The target is a MarR family transcriptional regulator from unclassified Limnohabitans.

Target sequence: MIADQHKIMARLVELSHWEWANLPLLKTVVGRHVYFSIVHDAIFHASGPTDRSLKQVLNHPEYTDRAVRMKLREMEDEGLITRVYNEKDKRARQIVPTAKLLDLMAKHAENTQKMLEKDFIILERQS

Starting minibinder: SEQFFYNAGREAAAMPDDESAERVKNYLVSILEYLIEKTKGVDPERREGLKEALAFVEEVMARR

Backbone model:
Amino acid sequence: MIADQHKIMARLVELSHWEWANLPLLKTVVGRHVYFSIVHDAIFHASGPTDRSLKQVLNHPEYTDRAVRMKLREMEDEGLITRVYNEKDKRARQIVPTAKLLDLMAKHAENTQKMLEKDFIILERQS
Amino acid sequence: SEQFFYNAGREAAAMPDDESAERVKNYLVSILEYLIEKTKGVDPERREGLKEALAFVEEVMARR
Repeated sequence: MIADQHKIMARLVELSHWEWANLPLLKTVVGRHVYFSIVHDAIFHASGPTDRSLKQVLNHPEYTDRAVRMKLREMEDEGLITRVYNEKDKRARQIVPTAKLLDLMAKHAENTQKMLEKDFIILERQS
Repeated sequence: SEQFFYNAGREAAAMPDDESAERVKNYLVSILEYLIEKTKGVDPERREGLKEALAFVEEVMARR
């Protein structure tokens, strides 16, 4: 039990290092916030109301609106997201991941799975 | 509305690289299977919509 908790924390540190080295988007706190907001929305809200407006991403008390807007523009410029506008109300915008971002999310999930599987292999060898 | 999954499935099917397209498809399927399990017995209308989205993702990828 205690050894398993230590190994879990070691894998989280290793994952953090991998994220830093391989996912430039996650090198900043604001970048991590925006990225995981998109992932969270995909997991928990994908079949609910679909309006993922800019205001919903900015509605987070830990980060300034300016910092979030700058990161979103950076991601848009890098081809990671697009914004879909309502033709009748151009202030109603949705943030849509591109195939490029979806591939990064998939790579992130795949590597996370590999990191966690190390713990099972390591535990079996030690027992 | 499962519009996210329909849009993401079309994006994956349009990717030129087969390995990347398959990786994205597998990720979408994993999320959908998780959500279908978590809505069991709780939200049958949403659960059926998620199943329809899963079928779409698999179909559009099979036809790419």

All structures and outcomes here are computed predictions, and none has been checked by experiment.

## Candidate 1: F4V and L35W

Problem: The starting design is the first template, the best design so far. What happens with F4V in its first helix and L35W in its second?

Solution: Little change is expected, so the template stays. Binder Phe4 rests against target Ala42, Ala46 and Pro97, whereas the smaller valine makes no lasting contact. Trp35 keeps leucine's contact with target Ile43, hydrogen-bonds to its backbone and reaches Phe44 and Ala46. Loss and gain may cancel.

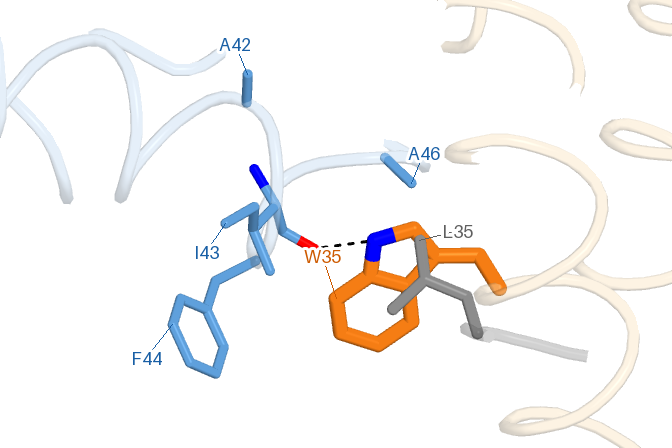
L35W, with the old side chain in gray, the new one in orange, and target Ala42, Ile43, Phe44 and Ala46 in blue. Only one of the repeated predictions is pictured each time, with dashes for its possible hydrogen bonds; a bond that most other predictions lack is treated as absent in the text.

## Candidate 2: I31Y and L50K

Problem: How does the binder fare with I31Y in helix 2 and L50K in helix 3?

Solution: The pair is expected to be neutral and is dropped. Binder Ile31 grazes target Ala42 and Ile43, while Tyr31 hydrogen-bonds to the backbone of Ala42 and His45. Lys50 only brushes target Ala46 and Ser47. The binder also shifts, trading contacts elsewhere, which may offset the new bonds.

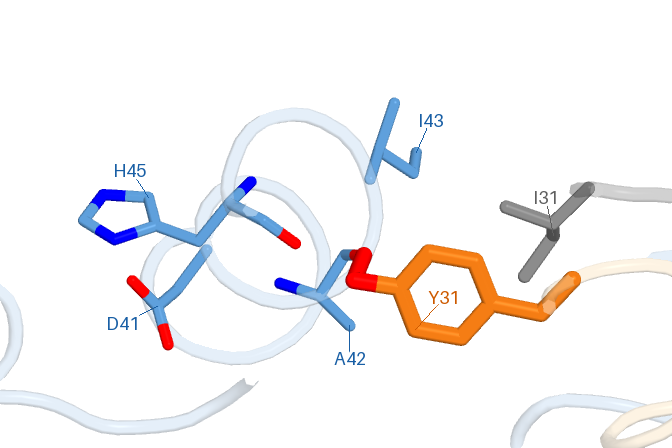
I31Y beside target Asp41, Ala42, Ile43 and His45.

## Candidate 3: R23H

Problem: What does R23H do in helix 2?

Solution: It is expected to hurt, so arginine stays. Binder Arg23 forms a salt bridge with target Asp103 and lies against Ala106 and the like-charged Lys107. With histidine, the binder cannot be placed reliably. This shorter, mostly uncharged side chain probably cannot sustain the bridge.

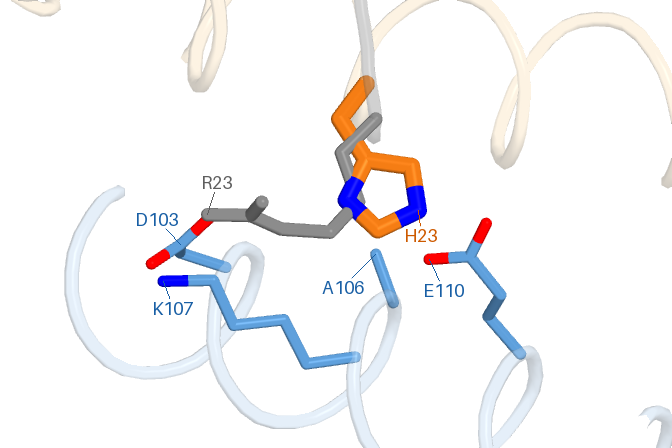
R23H with target Asp103, Ala106, Lys107 and Glu110.

## Candidate 4: F5L and R23E

Problem: What follows from F5L in helix 1 together with R23E?

Solution: These swaps are expected to hurt badly and are rejected. The template's Phe5 touches target Ala46 and its Arg23 pairs with target Asp103, but the candidate has no dependable binding arrangement. Glutamate plausibly repels Asp103, though F5L may share the blame.

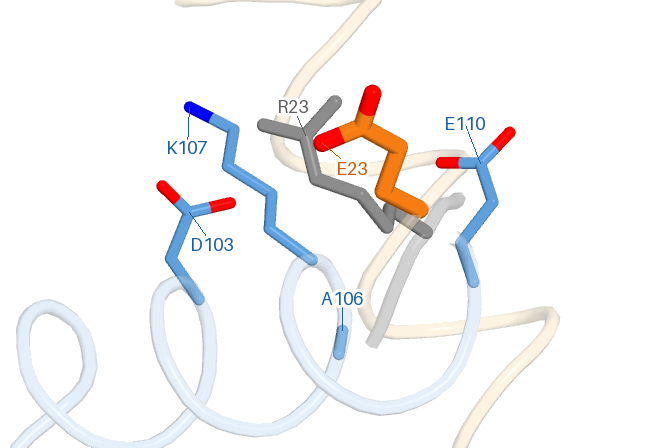
R23E near target Asp103, Ala106, Lys107 and Glu110.

## Candidate 5: V24F

Problem: How does V24F in helix 2 compare with the template?

Solution: Phenylalanine is expected to hurt severely, and valine remains. Binder Val24 sits against target Leu102 and Asp103. After the swap, the binder's placement is uncertain, suggesting too little room for a ring.

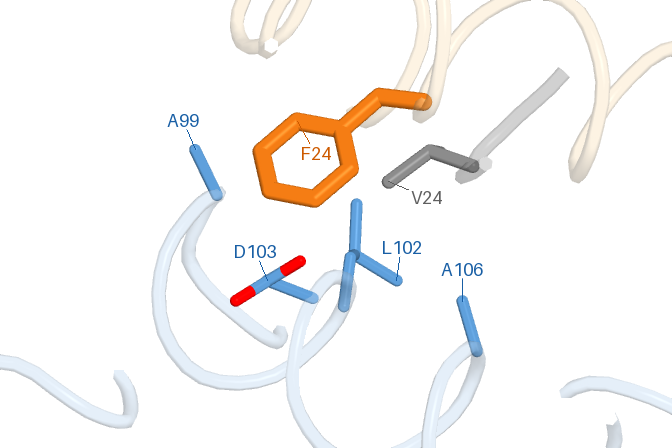
V24F among target Ala99, Leu102, Asp103 and Ala106.

## Candidate 6: A8L and Y27F

Problem: What is the effect of A8L in helix 1 with Y27F in helix 2?

Solution: Together they are expected to help, and both enter the template. Binder Ala8 scarcely reaches target Leu102, whereas Leu8 packs against Thr98, Ala99 and Leu102. Phe27 retains tyrosine's contacts with target Met105 and Ala106 and exchanges Ala109 for Leu102. Binder Leu28 also meets Leu102, and binder Ser20 hydrogen-bonds to target Asp103. Fuller burial of Leu102 is a likely reason, but neither swap is tested alone.

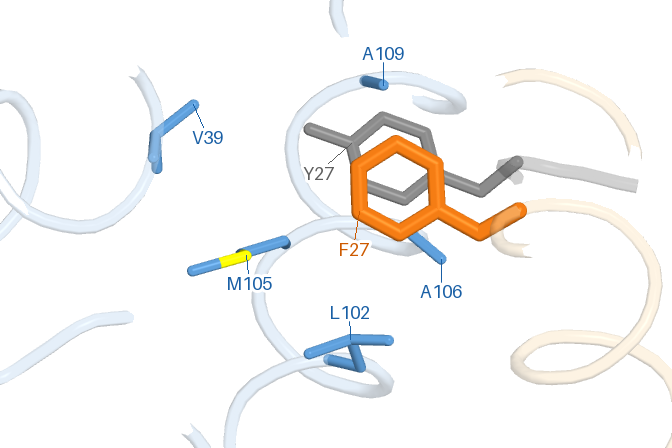
Y27F with target Val39, Leu102, Met105, Ala106 and Ala109.

## Candidate 7: E11Y

Problem: What happens with E11Y in helix 1?

Solution: This swap is expected to hurt greatly and is discarded. Binder Glu11 hydrogen-bonds to the backbone of target Ala99. With tyrosine, no convincing complex emerges, perhaps because the bulky, rigid ring cannot fit while making that bond.

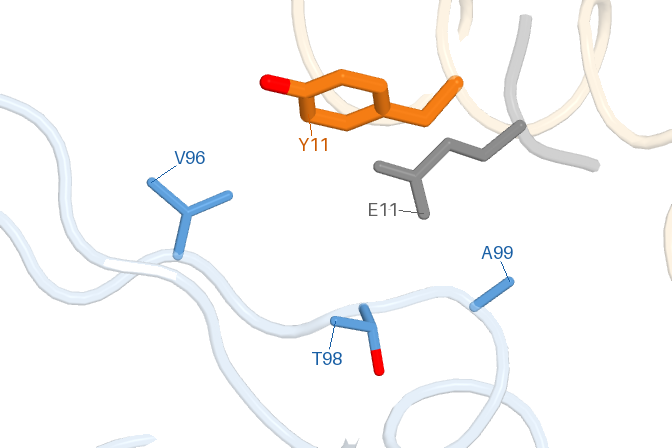
E11Y beside target Val96, Thr98 and Ala99.

## Candidate 8: Y34I

Problem: How does Y34I in helix 2 fare?

Solution: Isoleucine is expected to hurt, so the template stands. Binder Tyr34 lies against target Ile43 and Phe44, but Ile34 holds neither. The ring's reach and broad face seem to matter more than hydrophobicity alone.

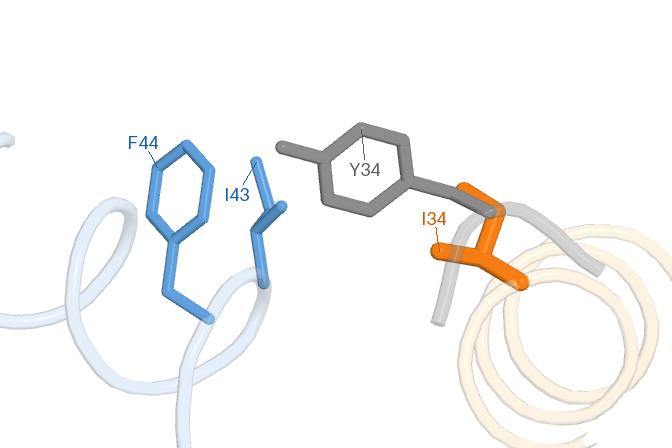
Y34I with target Ile43 and Phe44.

## Candidate 9: E11Q

Problem: What does E11Q do in helix 1?

Solution: It is expected neither to help nor to hurt, and is not adopted here. Glutamine preserves glutamate's hydrogen bond to the backbone of target Ala99, suggesting that shape and hydrogen bonding count for more than charge.

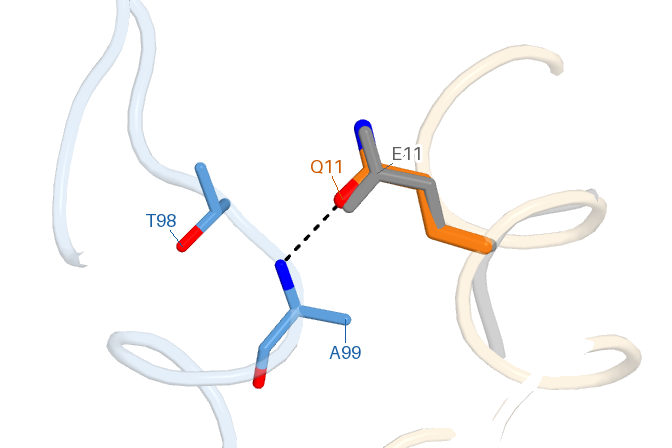
E11Q near target Thr98 and Ala99.

## Candidate 10: R47H

Problem: What comes of R47H in helix 3?

Solution: No real difference is expected, and the template is unchanged. Neither side chain engages the target consistently. Binder Arg46 gains a contact with target Ser47, without evident benefit.

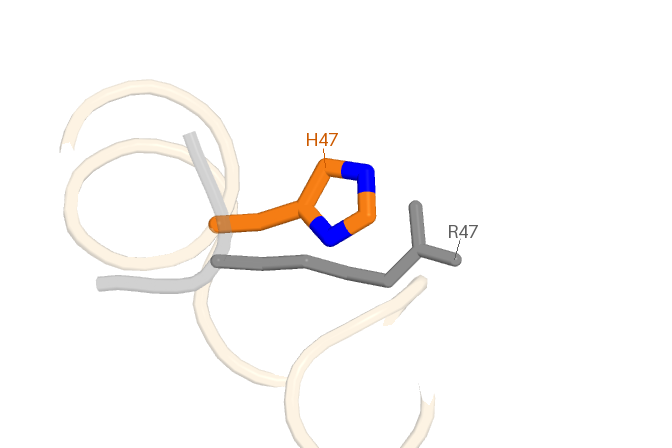
R47H, with no target residue close enough to draw.

## Candidate 11: L35Q

Problem: How does L35Q in helix 2 affect the design?

Solution: Glutamine is expected to help and joins the template. Binder Leu35 only skims target Ile43 at this stage, whereas Gln35 hydrogen-bonds to its backbone. Binder Phe5 also regains contact with target Ala46. An amide probably suits this accessible backbone better than a loosely packed leucine does.

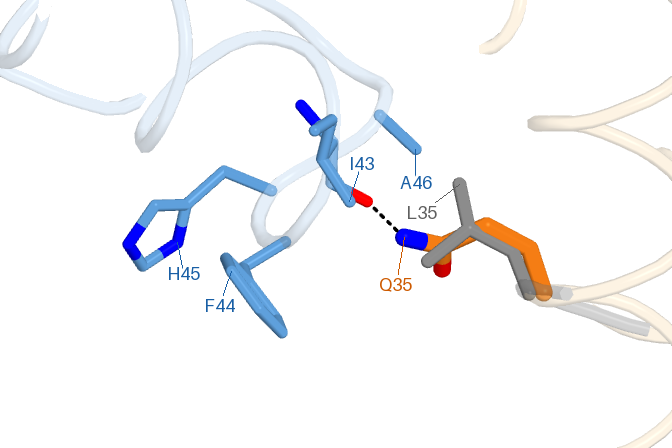
L35Q beside target Ile43, Phe44, His45 and Ala46.

## Candidate 12: E33L, Q35L and R47H

Problem: What results from E33L and Q35L in helix 2, plus R47H in helix 3?

Solution: The combination is expected to hurt and is set aside. Binder Leu35 touches target Ala46 but cannot make glutamine's hydrogen bond. Binder Phe4 and Phe5 lose target Ala46, and binder Tyr34 loses target Ile43. Positions 33 and 47 have no stable target contact before or after. Undoing L35Q is the likeliest cause, although E33L may contribute.

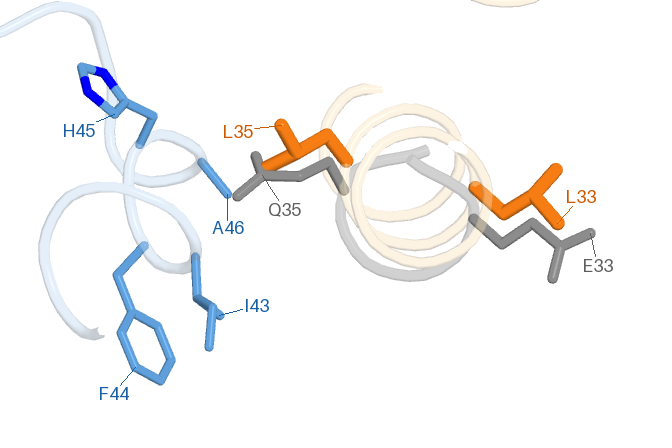
Q35L and E33L with target Ile43, Phe44, His45 and Ala46.

## Candidate 13: F5Y and S20R

Problem: What about F5Y in helix 1 with S20R in helix 2?

Solution: They are expected to hurt, and neither is kept. Binder Arg20 replaces serine's hydrogen bond to target Asp103 with a salt bridge, while Tyr5 trades phenylalanine's packing on target Ala46 for glancing contacts. Since binder Arg23 already pairs with Asp103, another bridge may add too little to offset looser packing, but the swaps' effects cannot be separated.

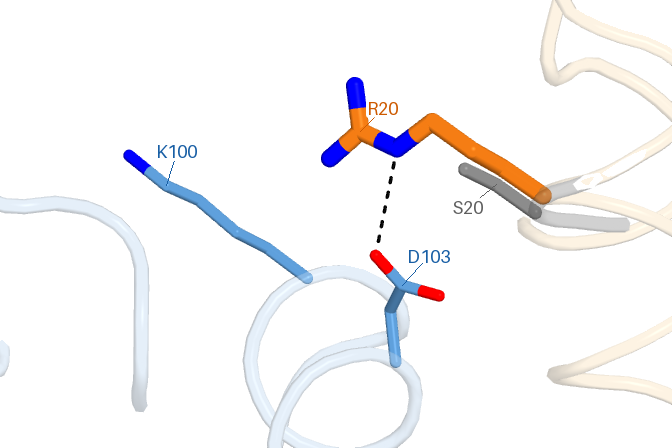
S20R near target Lys100 and Asp103.

## Candidate 14: E11Q, D18P and Y34F

Problem: How do E11Q in helix 1 and D18P and Y34F in helix 2 fare together?

Solution: The set is expected to help and becomes part of the template. The contacts do not show why: binder Gln11 still bonds to target Ala99, Phe34 still meets target Ile43 and Phe44, and position 18 still has no steady partner. Proline might stabilize the start of helix 2, but no single swap can be credited.

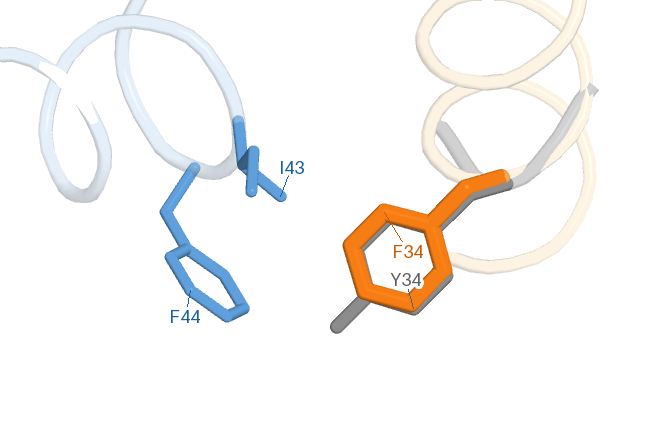
Y34F beside target Ile43 and Phe44.

## Candidate 15: L28I

Problem: What is the effect of L28I in helix 2?

Solution: The result is expected to be much the same, so leucine stays. Binder Leu28 packs against target Leu102, which Ile28 hardly reaches, and binder Leu8 loses target Ala99. Other side chains around Leu102 may make the looser fit tolerable.

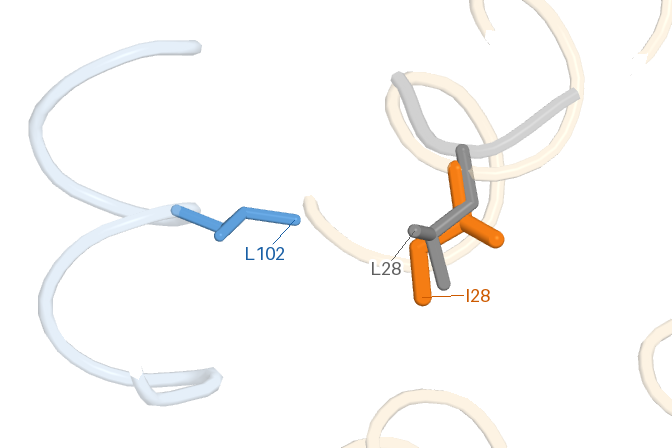
L28I with target Leu102.

## Candidate 16: E33N

Problem: What does E33N do in helix 2?

Solution: Asparagine is expected to help and is carried forward. Neither residue makes sustained contact with the target, so the effect appears indirect and its cause is unclear. Binder Ser1 gains a backbone-to-backbone hydrogen bond with target Ala46. Binder Phe4 and Met15 pick up target Ser47 and Ala99, respectively, as binder Phe5 and Leu8 release them.

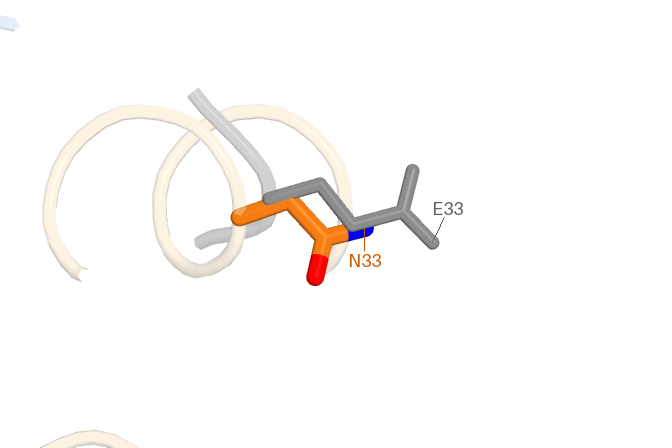
E33N, with no target residue near enough to show.

## The resulting design

Candidate 16 is the best overall, carrying A8L, E11Q, D18P, Y27F, E33N, Y34F and L35Q. Together these swaps are expected to help greatly relative to the start, and the interface is modelled with confidence.

Final sequence: SEQFFYNLGRQAAAMPDPESAERVKNFLVSILNFQIEKTKGVDPERREGLKEALAFVEEVMARR

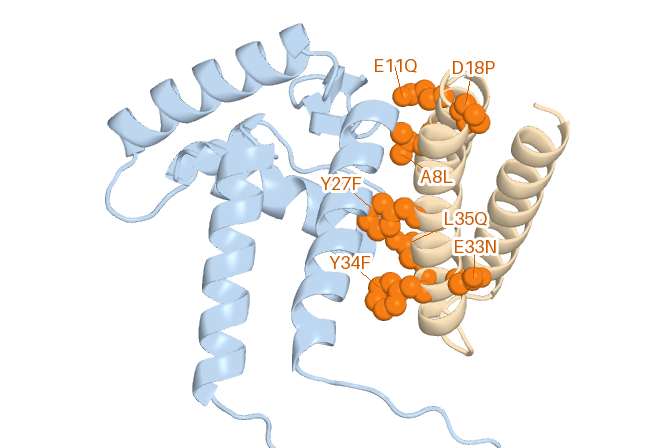
The final complex, with the target in pale blue, the binder in pale orange and side chains that differ from the start as orange spheres.

## What this target wants

The predictions favor hydrophobic side chains around target Leu102, supplied by binder Leu8, Phe27, Leu28 and a compact Val24. They also favor aromatic rings at binder positions 4 and 5, against target Ala46, and at 34, against target Ile43 and Phe44.

The preferred polar contacts link binder Arg23 and Ser20 to target Asp103. Glutamine or glutamate at binder position 11 bonds to the backbone of target Ala99, and glutamine at 35 to that of target Ile43.

On the binder, the predictions argue against bulky rings at 11 or 24, histidine at 23 and isoleucine at 34. Glutamate at 23 and arginine at 20 are also suspect, though each appears only alongside another swap.